The binder studied here covers a mostly helical face of a KTSC domain-containing protein from Dawidia soli. The surface takes in neighbouring helices, the short loop between them and part of a loop near the N-terminus, and it mixes hydrophobic side chains with polar and charged ones. The binder is a nanobody of 120 residues. All structures and binding effects here are model predictions, and experiments might show something different.

Target sequence: MDRYKNLQGNSGITSYSIERDSIIVAFKGGHTYKYNHAITGKEHVQNMKTLAREGRGLSTYISRYVKDLYAEQVS

Starting nanobody: QVQLQESGGGLVQPGGSLRLSCAASGSIDEDWLMGWYRQAPGKQREQVATILGETIPFYADSVKGRFTISRDNAKNTVYLQMNSLKPEDTAVYYCNALRATSRGRILESWGQGTQVTVSS

Residues are numbered sequentially along each chain, not by an antibody scheme. Substitutions are always in the binder, and each round starts from the best design so far.

Round 1 tries L52F. Binder Leu52, in CDR2, packs among the target's Leu51, Gly57, Thr60 and Tyr61. If the binder takes on this substitution, its engagement with the target will likely be severely impaired. The variant has no reliable pose, but a reasonable inference is that a rigid ring is too large for the space leucine fills. The starting design is kept.

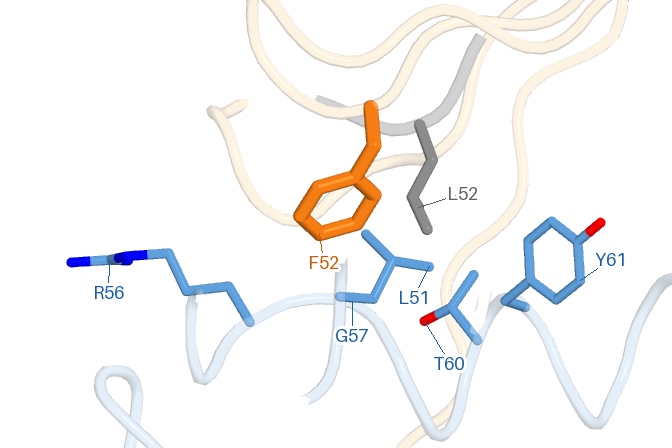
L52F beside target Leu51, Gly57, Thr60 and Tyr61, with the old side chain in gray, the new one in orange and target residues in blue. Dashes in these pictures mark polar contacts in a single prediction; the text goes by what most predictions agree on, which may be fewer bonds.

Round 2 tries T50L+L98S. The binder's Thr50 in CDR2 hydrogen-bonds to target Tyr65, and its Leu98 in CDR3 lies against target Arg64. When the pair is introduced, predicted binding is weakened, and the model cannot place the binder with confidence. One change removes a hydroxyl and the other a nonpolar surface, so either could be responsible. Both are dropped.

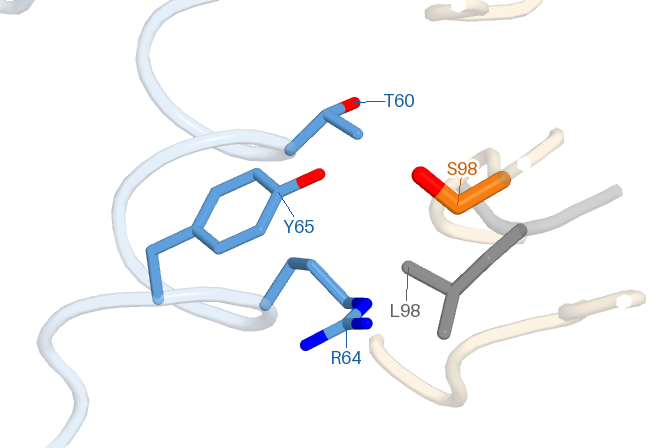
L98S near target Thr60, Arg64 and Tyr65.

Round 3 tries I106L, at a CDR3 residue that only grazes target Ser63. Under this substitution, computed binding is essentially unaffected. Leucine makes the same glancing contact, while binder Ala100 picks up packing on target Thr60. A position this peripheral probably cares little about branching. Isoleucine stays.

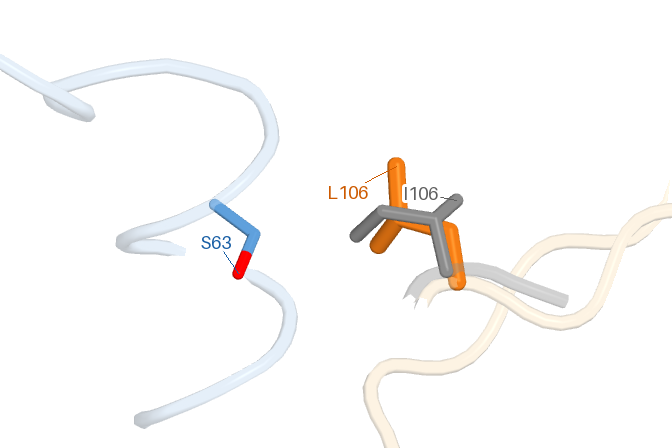
I106L next to target Ser63.

Round 4 tries L52Y, again replacing the leucine that sits among target Leu51, Gly57, Thr60 and Tyr61. This is expected to weaken the complex greatly. No trustworthy pose emerges, as with phenylalanine, which suggests that the aromatic ring is the difficulty and a hydroxyl does not relieve it. Leucine is retained.

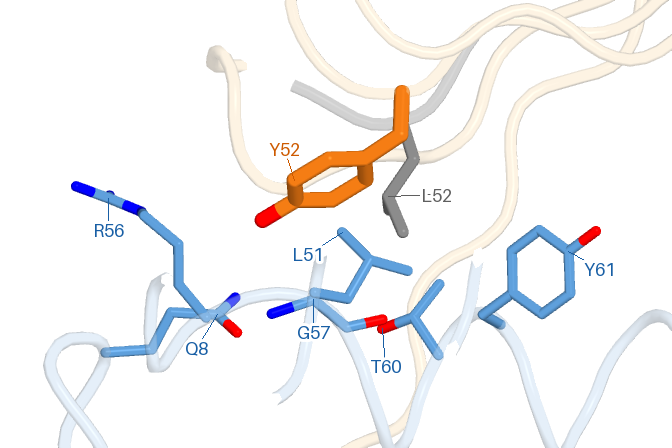
L52Y among target Leu51, Gly57, Thr60 and Tyr61.

Round 5 tries E30L. Binder Glu30, in CDR1, packs on target Arg56 and forms a salt bridge with it. Predicted affinity afterwards stands about level with that of the best design so far. Leucine keeps the packing without the charge. Binder Phe58 gains contact with target Tyr61, while binder Gln47 loses target Tyr65 and binder Leu98 loses target Arg64. The salt bridge seems dispensable, perhaps because water competes for it, but the change is not adopted here.

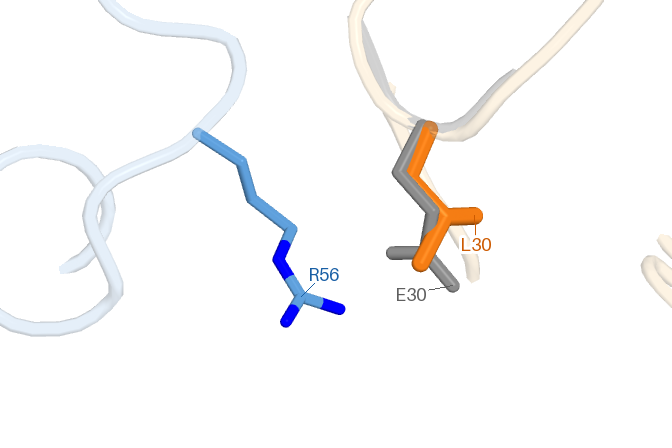
E30L against target Arg56.

Round 6 tries D31Q+I56N. Binder Asp31 in CDR1 packs on target Gln8, hydrogen-bonds to the backbone of target Gly57, and bonds through its own backbone to target Thr60. Binder Ile56 in CDR2 rests on the target's Asn47, Thr50 and Leu51. The modelling suggests that the pair loosens binding sharply, leaving the pose uncertain. Lengthening residue 31 may misplace its polar tip, and an amide at 56 may suit that partly nonpolar patch poorly. The effects cannot be separated, and neither change is kept.

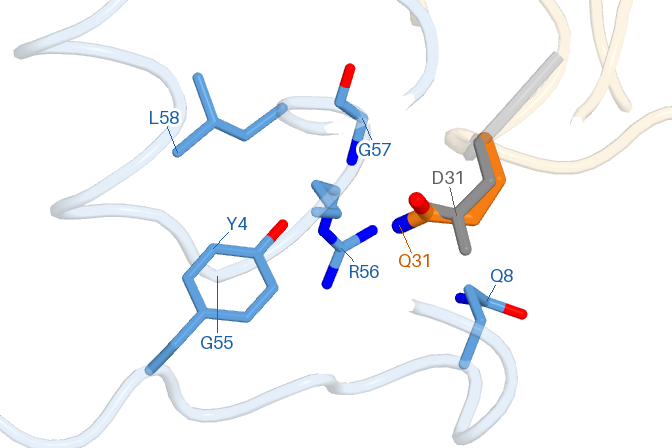
D31Q near target Gln8, Arg56 and Gly57, with the variant laid onto the earlier design's pose.

Round 7 tries I56Q+S102H. Binder Ile56 covers the target's Asn47, Thr50 and Leu51, and binder Ser102 in CDR3 shares a backbone-to-backbone hydrogen bond with target Asn10. With these changes, engagement will likely be badly impaired. The model settles on no dependable arrangement. A polar residue at 56 is again a suspect, though the larger histidine could also disturb CDR3. The pair is discarded.

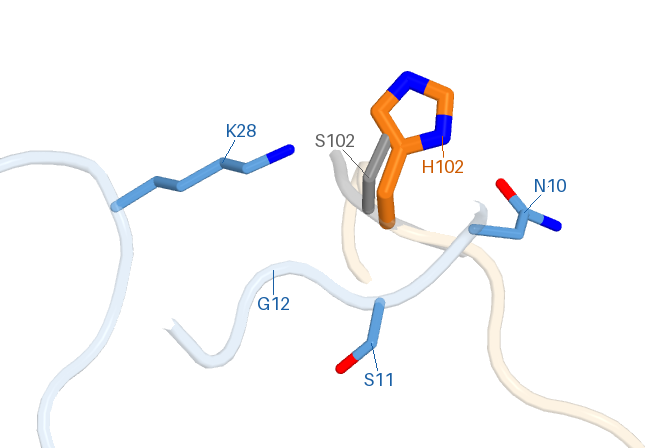
S102H near target Asn10, Ser11, Gly12 and Lys28.

Round 8 tries D31G+L98V, altering the aspartate that touches target Gln8, Gly57 and Thr60 and the leucine that lies on target Arg64. When both are introduced, predicted binding is much weaker, and the binder's placement is unresolved. Glycine removes a polar side chain and frees the backbone, while valine has less reach than leucine; either might cost a hold on the target. Neither carries forward.

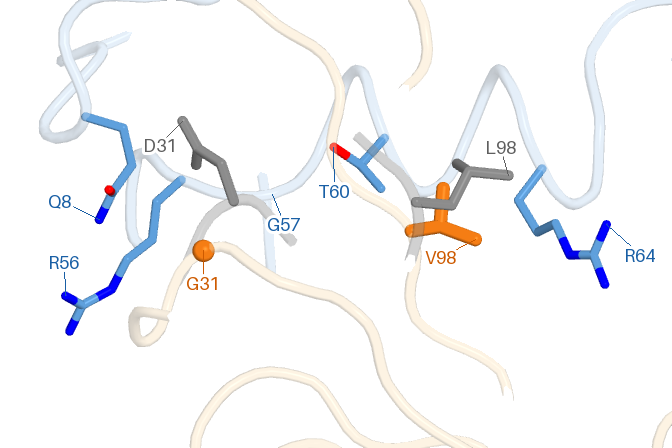
D31G+L98V with target Gln8, Gly57, Thr60 and Arg64.

Round 9 tries I106T at the position that brushes target Ser63. Under this substitution, modelled binding is about the same. Threonine also just reaches the serine. Binder Ala100 gains packing on target Thr60, and binder Gln47 loses packing on target Tyr65. Since polar and nonpolar replacements fare alike, position 106 probably contributes little. The starting design remains the best so far.

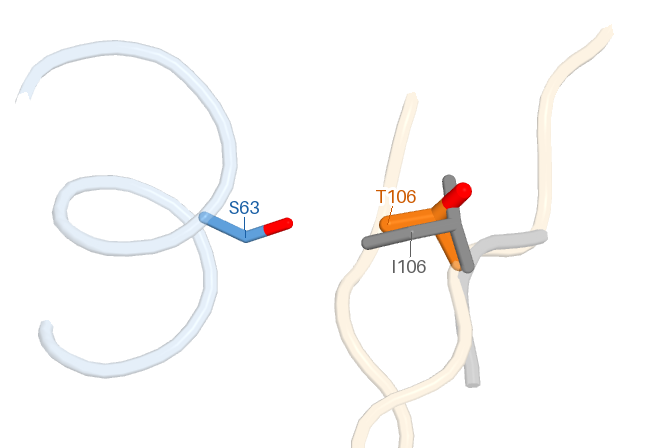
I106T next to target Ser63.

Round 10 tries F58I. Binder Phe58, in CDR2, packs on target His44 and Tyr65. The substitution is expected to strengthen the complex. Isoleucine gives up His44 and contacts both Tyr61 and Tyr65 of the target, although binder Gln47 stops packing on the latter. A compact, branched side chain may nestle against these tyrosines better than a flat ring does. F58I is carried forward.

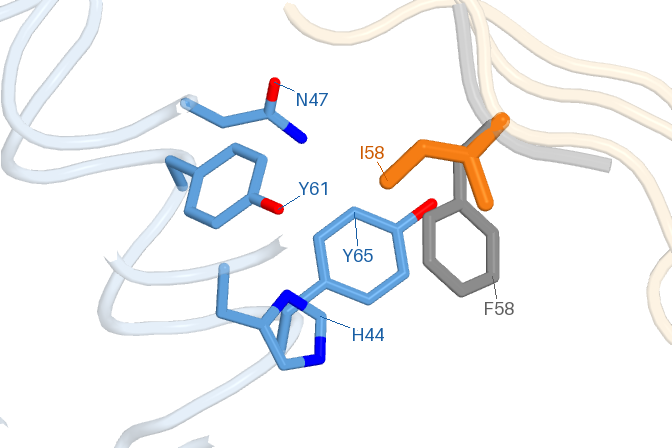
F58I with target His44, Asn47, Tyr61 and Tyr65.

Round 11 tries I56V, trimming a carbon from the residue on the target's Asn47, Thr50 and Leu51. Predicted affinity then stands above that of the best design so far. Valine keeps the same partners. Binder Thr55 gains a hydrogen bond to target Glu54 and binder Gln47 packs on target Tyr65 again, while binder Ala100 leaves target Ser59. The smaller side chain, still hydrophobic, may let CDR2 settle closer. I56V is kept.

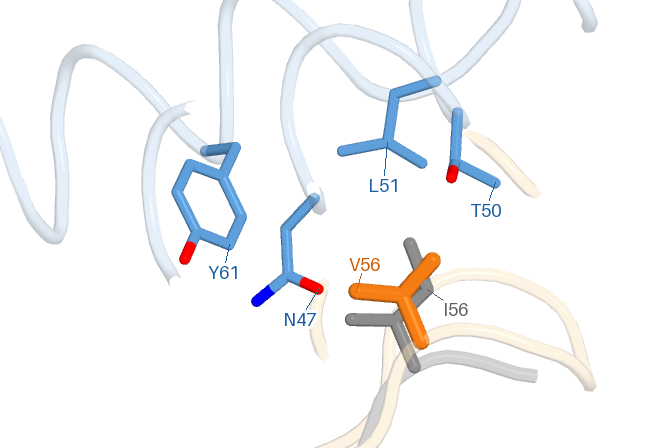
I56V against target Asn47, Thr50, Leu51 and Tyr61.

Round 12 tries D29Q+E30L+L52I+E54G. In the binder, Asp29 packs on target Gln8, Glu30 pairs with target Arg56, Leu52 currently touches target Leu51, Gly57 and Tyr61, and Glu54 has no steady partner. The modelled complex suggests that the set tightens binding.

Binder Gln29 adds a hydrogen bond to target Gln8, Leu30 stays on target Arg56, and Ile52 touches target Leu51, Gly57 and Thr60. The backbone of binder Gly54 bonds to the target's Glu54, and binder Asp31 trades its bond to target Gly57 for one to target Asn10. Better polar pairing or less negative charge may help, but no single change can be credited, and E30L alone was neutral earlier. All four are adopted.

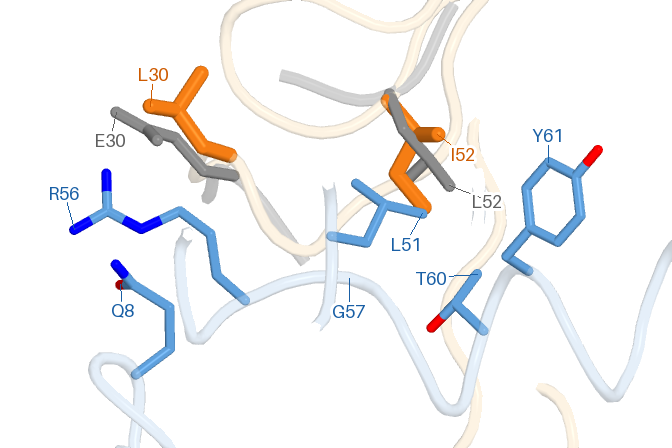
L52I+E30L with target Leu51, Arg56, Gly57, Thr60 and Tyr61.

Round 13 tries G54E+P57R in CDR2. Binder Gly54 has its backbone bond to target Glu54, and binder Pro57 has no lasting target contact. If the binder takes on both, its engagement will likely be enhanced. The restored glutamate keeps that bond, packs on target Glu54 and forms a salt bridge with target Arg56, which may offset having like charges so close. Binder Arg57 finds no steady partner, though replacing proline could relax the loop. Binder Ile52 also gains target Tyr61, the backbone of binder Thr55 bonds to target Glu54, and binder Leu98 packs on target Arg64. Both changes stay, with their shares unknown.

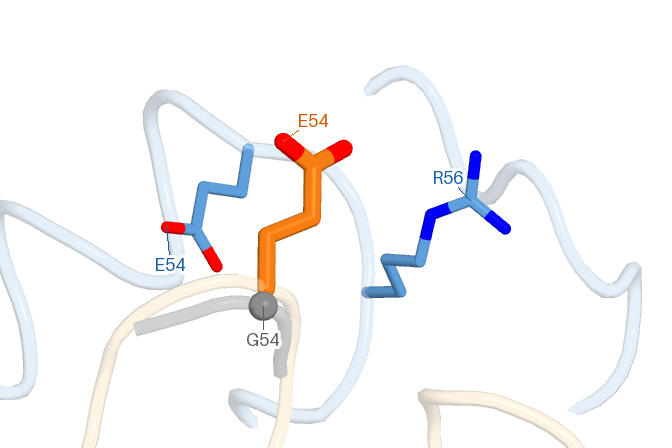
G54E facing target Glu54 and Arg56.

Round 14 tries Q29L+L33I+T50N+I58L. In the binder, Gln29 packs on target Gln8, Leu33 on target Arg64 and Tyr65, and Ile58 on target Tyr61 and Tyr65, while Thr50 hydrogen-bonds to Tyr65. When the set is introduced, computed binding is weakened.

Binder Leu29 loses Gln8 and Leu58 loses Tyr61, although Ile33 adds target Thr60 and Asn50 keeps its bond. In the binder's framework, Tyr37 loses its hydrogen bond to target Arg64, and Gln47 its bonds to Arg64 and Tyr65. Conservative-looking swaps may together unsettle this polar network. The set is dropped.

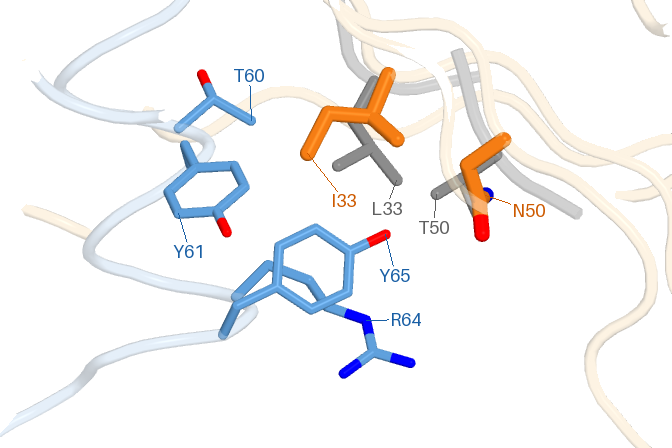
L33I+T50N with target Thr60, Tyr61, Arg64 and Tyr65.

Round 15 tries L33F+I52M. Binder Leu33 lies on target Arg64 and Tyr65, and binder Ile52 sits among target Leu51, Gly57, Thr60 and Tyr61. Under this pair, predicted binding is far worse. Binder Phe33 leaves Arg64 and spreads onto Gly57, Thr60 and Tyr61, while Met52 retains only Tyr61. Binder Asp31 loses its bonds to target Asn10 and Thr60. The ring appears to invade the space residue 52 occupied, though methionine may also fit poorly in its own right. Neither is kept.

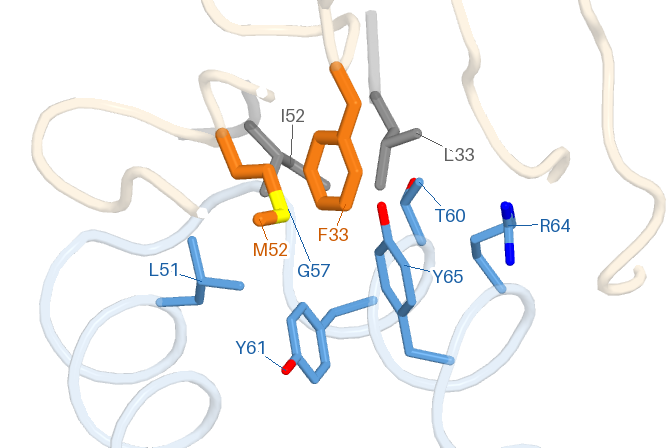
L33F+I52M with target Leu51, Gly57, Thr60, Tyr61, Arg64 and Tyr65.

Round 16 tries R99V+A100P in CDR3. Binder Arg99 packs on target Asn10, and binder Ala100 packs on target Thr60 and bonds to it through the backbone. The pair is expected to strengthen the complex. Val99 has no steady contact, and Pro100 only skims Asn10 and Thr60. Target Arg64, however, gains a hydrogen bond from binder Asn96 and a salt bridge with binder Glu108, while losing its bond with binder Gln47. Binder Gln29 and Asp31 also let go of target Gln8 and Asn10, respectively. The benefit is probably indirect, perhaps from a stiffer loop that presents other residues to Arg64. Both changes carry forward.

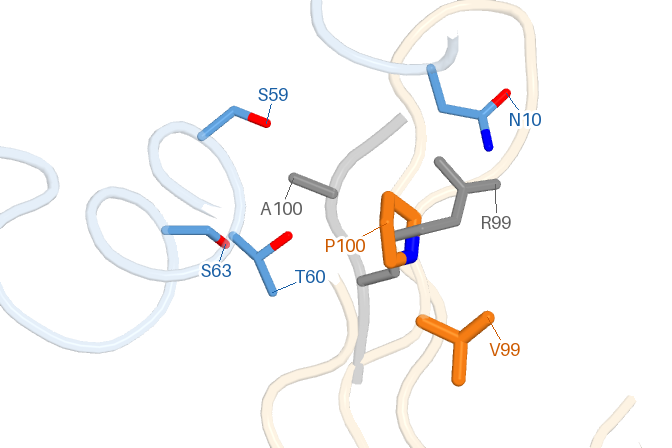
R99V+A100P near target Asn10, Ser59, Thr60 and Ser63.

Round 17 tries L30I, where binder Leu30 rests on target Arg56. Predicted affinity afterwards stands below that of the best design so far. Isoleucine still packs on Arg56, but binder Tyr37 loses its hydrogen bond to target Arg64. The local contacts do not explain the result; branching next to the backbone, which glutamate and leucine both lack, might shift CDR1. Leucine stays.

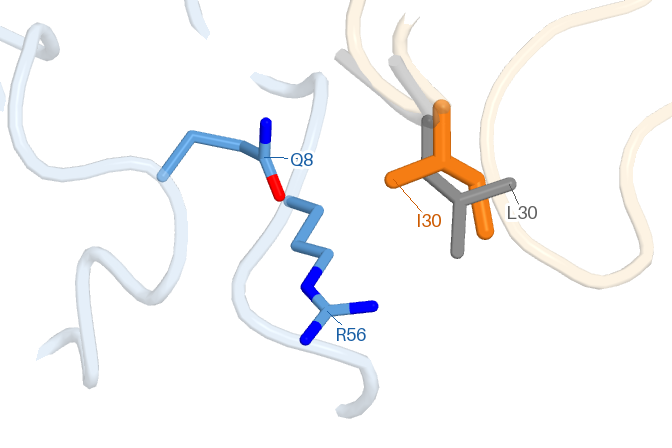
L30I near target Gln8 and Arg56.

Round 18 tries V56W+L98V. Binder Val56 sits on the target's Asn47, Thr50 and Leu51, and binder Leu98 on target Thr60 and Arg64. The modelled complex suggests that the pair loosens binding greatly. Trp56 hydrogen-bonds to Asn47 and reaches target Tyr61 but leaves Leu51, and Val98 loses Thr60. Binder Tyr37 and Gln47 also lose their bonds to target Arg64 and Tyr65, respectively. The bulky ring may prop the interface open, or the shorter residue at 98 may undercut it. Both are dropped.

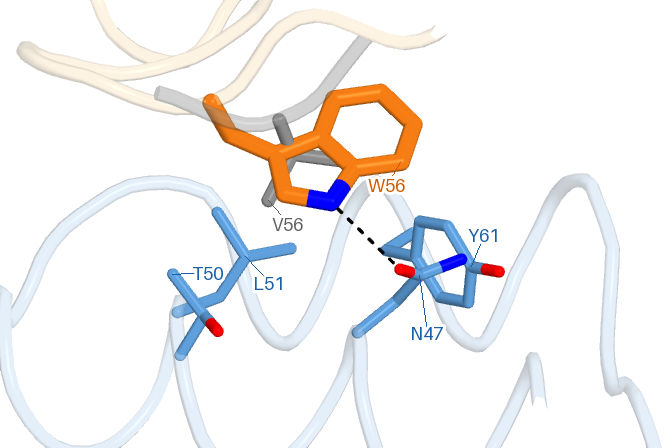
V56W against target Asn47, Thr50, Leu51 and Tyr61.

The best design overall comes from round 16 and differs from the start by D29Q+E30L+L52I+I56V+P57R+F58I+R99V+A100P. It is predicted to bind far better than the starting nanobody, and the model is confident in its interface.

Final nanobody: QVQLQESGGGLVQPGGSLRLSCAASGSIQLDWLMGWYRQAPGKQREQVATIIGETVRIYADSVKGRFTISRDNAKNTVYLQMNSLKPEDTAVYYCNALVPTSRGRILESWGQGTQVTVSS

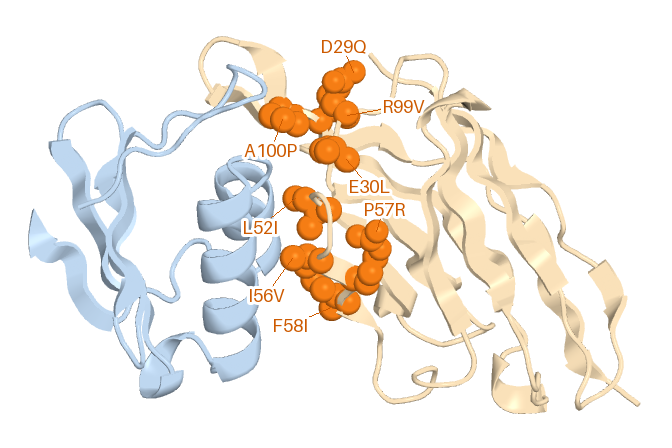
The whole final complex, with the target in pale blue, the binder in pale orange and the side chains that differ from the start as orange spheres.

For this target, the predictions favor compact, branched hydrophobic side chains in CDR2: isoleucine or leucine at 52 among target Leu51, Gly57, Thr60 and Tyr61, valine at 56 over target Leu51, and isoleucine at 58 against target Tyr61 and Tyr65. Around target Arg64 and Tyr65, they favor leucines at binder positions 33 and 98, surrounded by polar partners: binder Tyr37, Asn96 and Glu108 for the arginine, and binder Gln47 and Thr50 for the tyrosine. At the edge, binder Asp31 holds target Gln8 and Thr60, binder Glu54 and Thr55 engage target Glu54, and binder Glu54 and Leu30 meet target Arg56. Valine and proline at 99 and 100 are favored as a pair, while position 106 tolerates both replacements tried.

The clearest things to avoid are an aromatic ring at 52 and, less severely, isoleucine at 30. Polar or bulky residues at 56, a ring at 33, shorter side chains at 98 and replacements for Asp31 also accompany weaker predicted binding, though each is seen only alongside another substitution.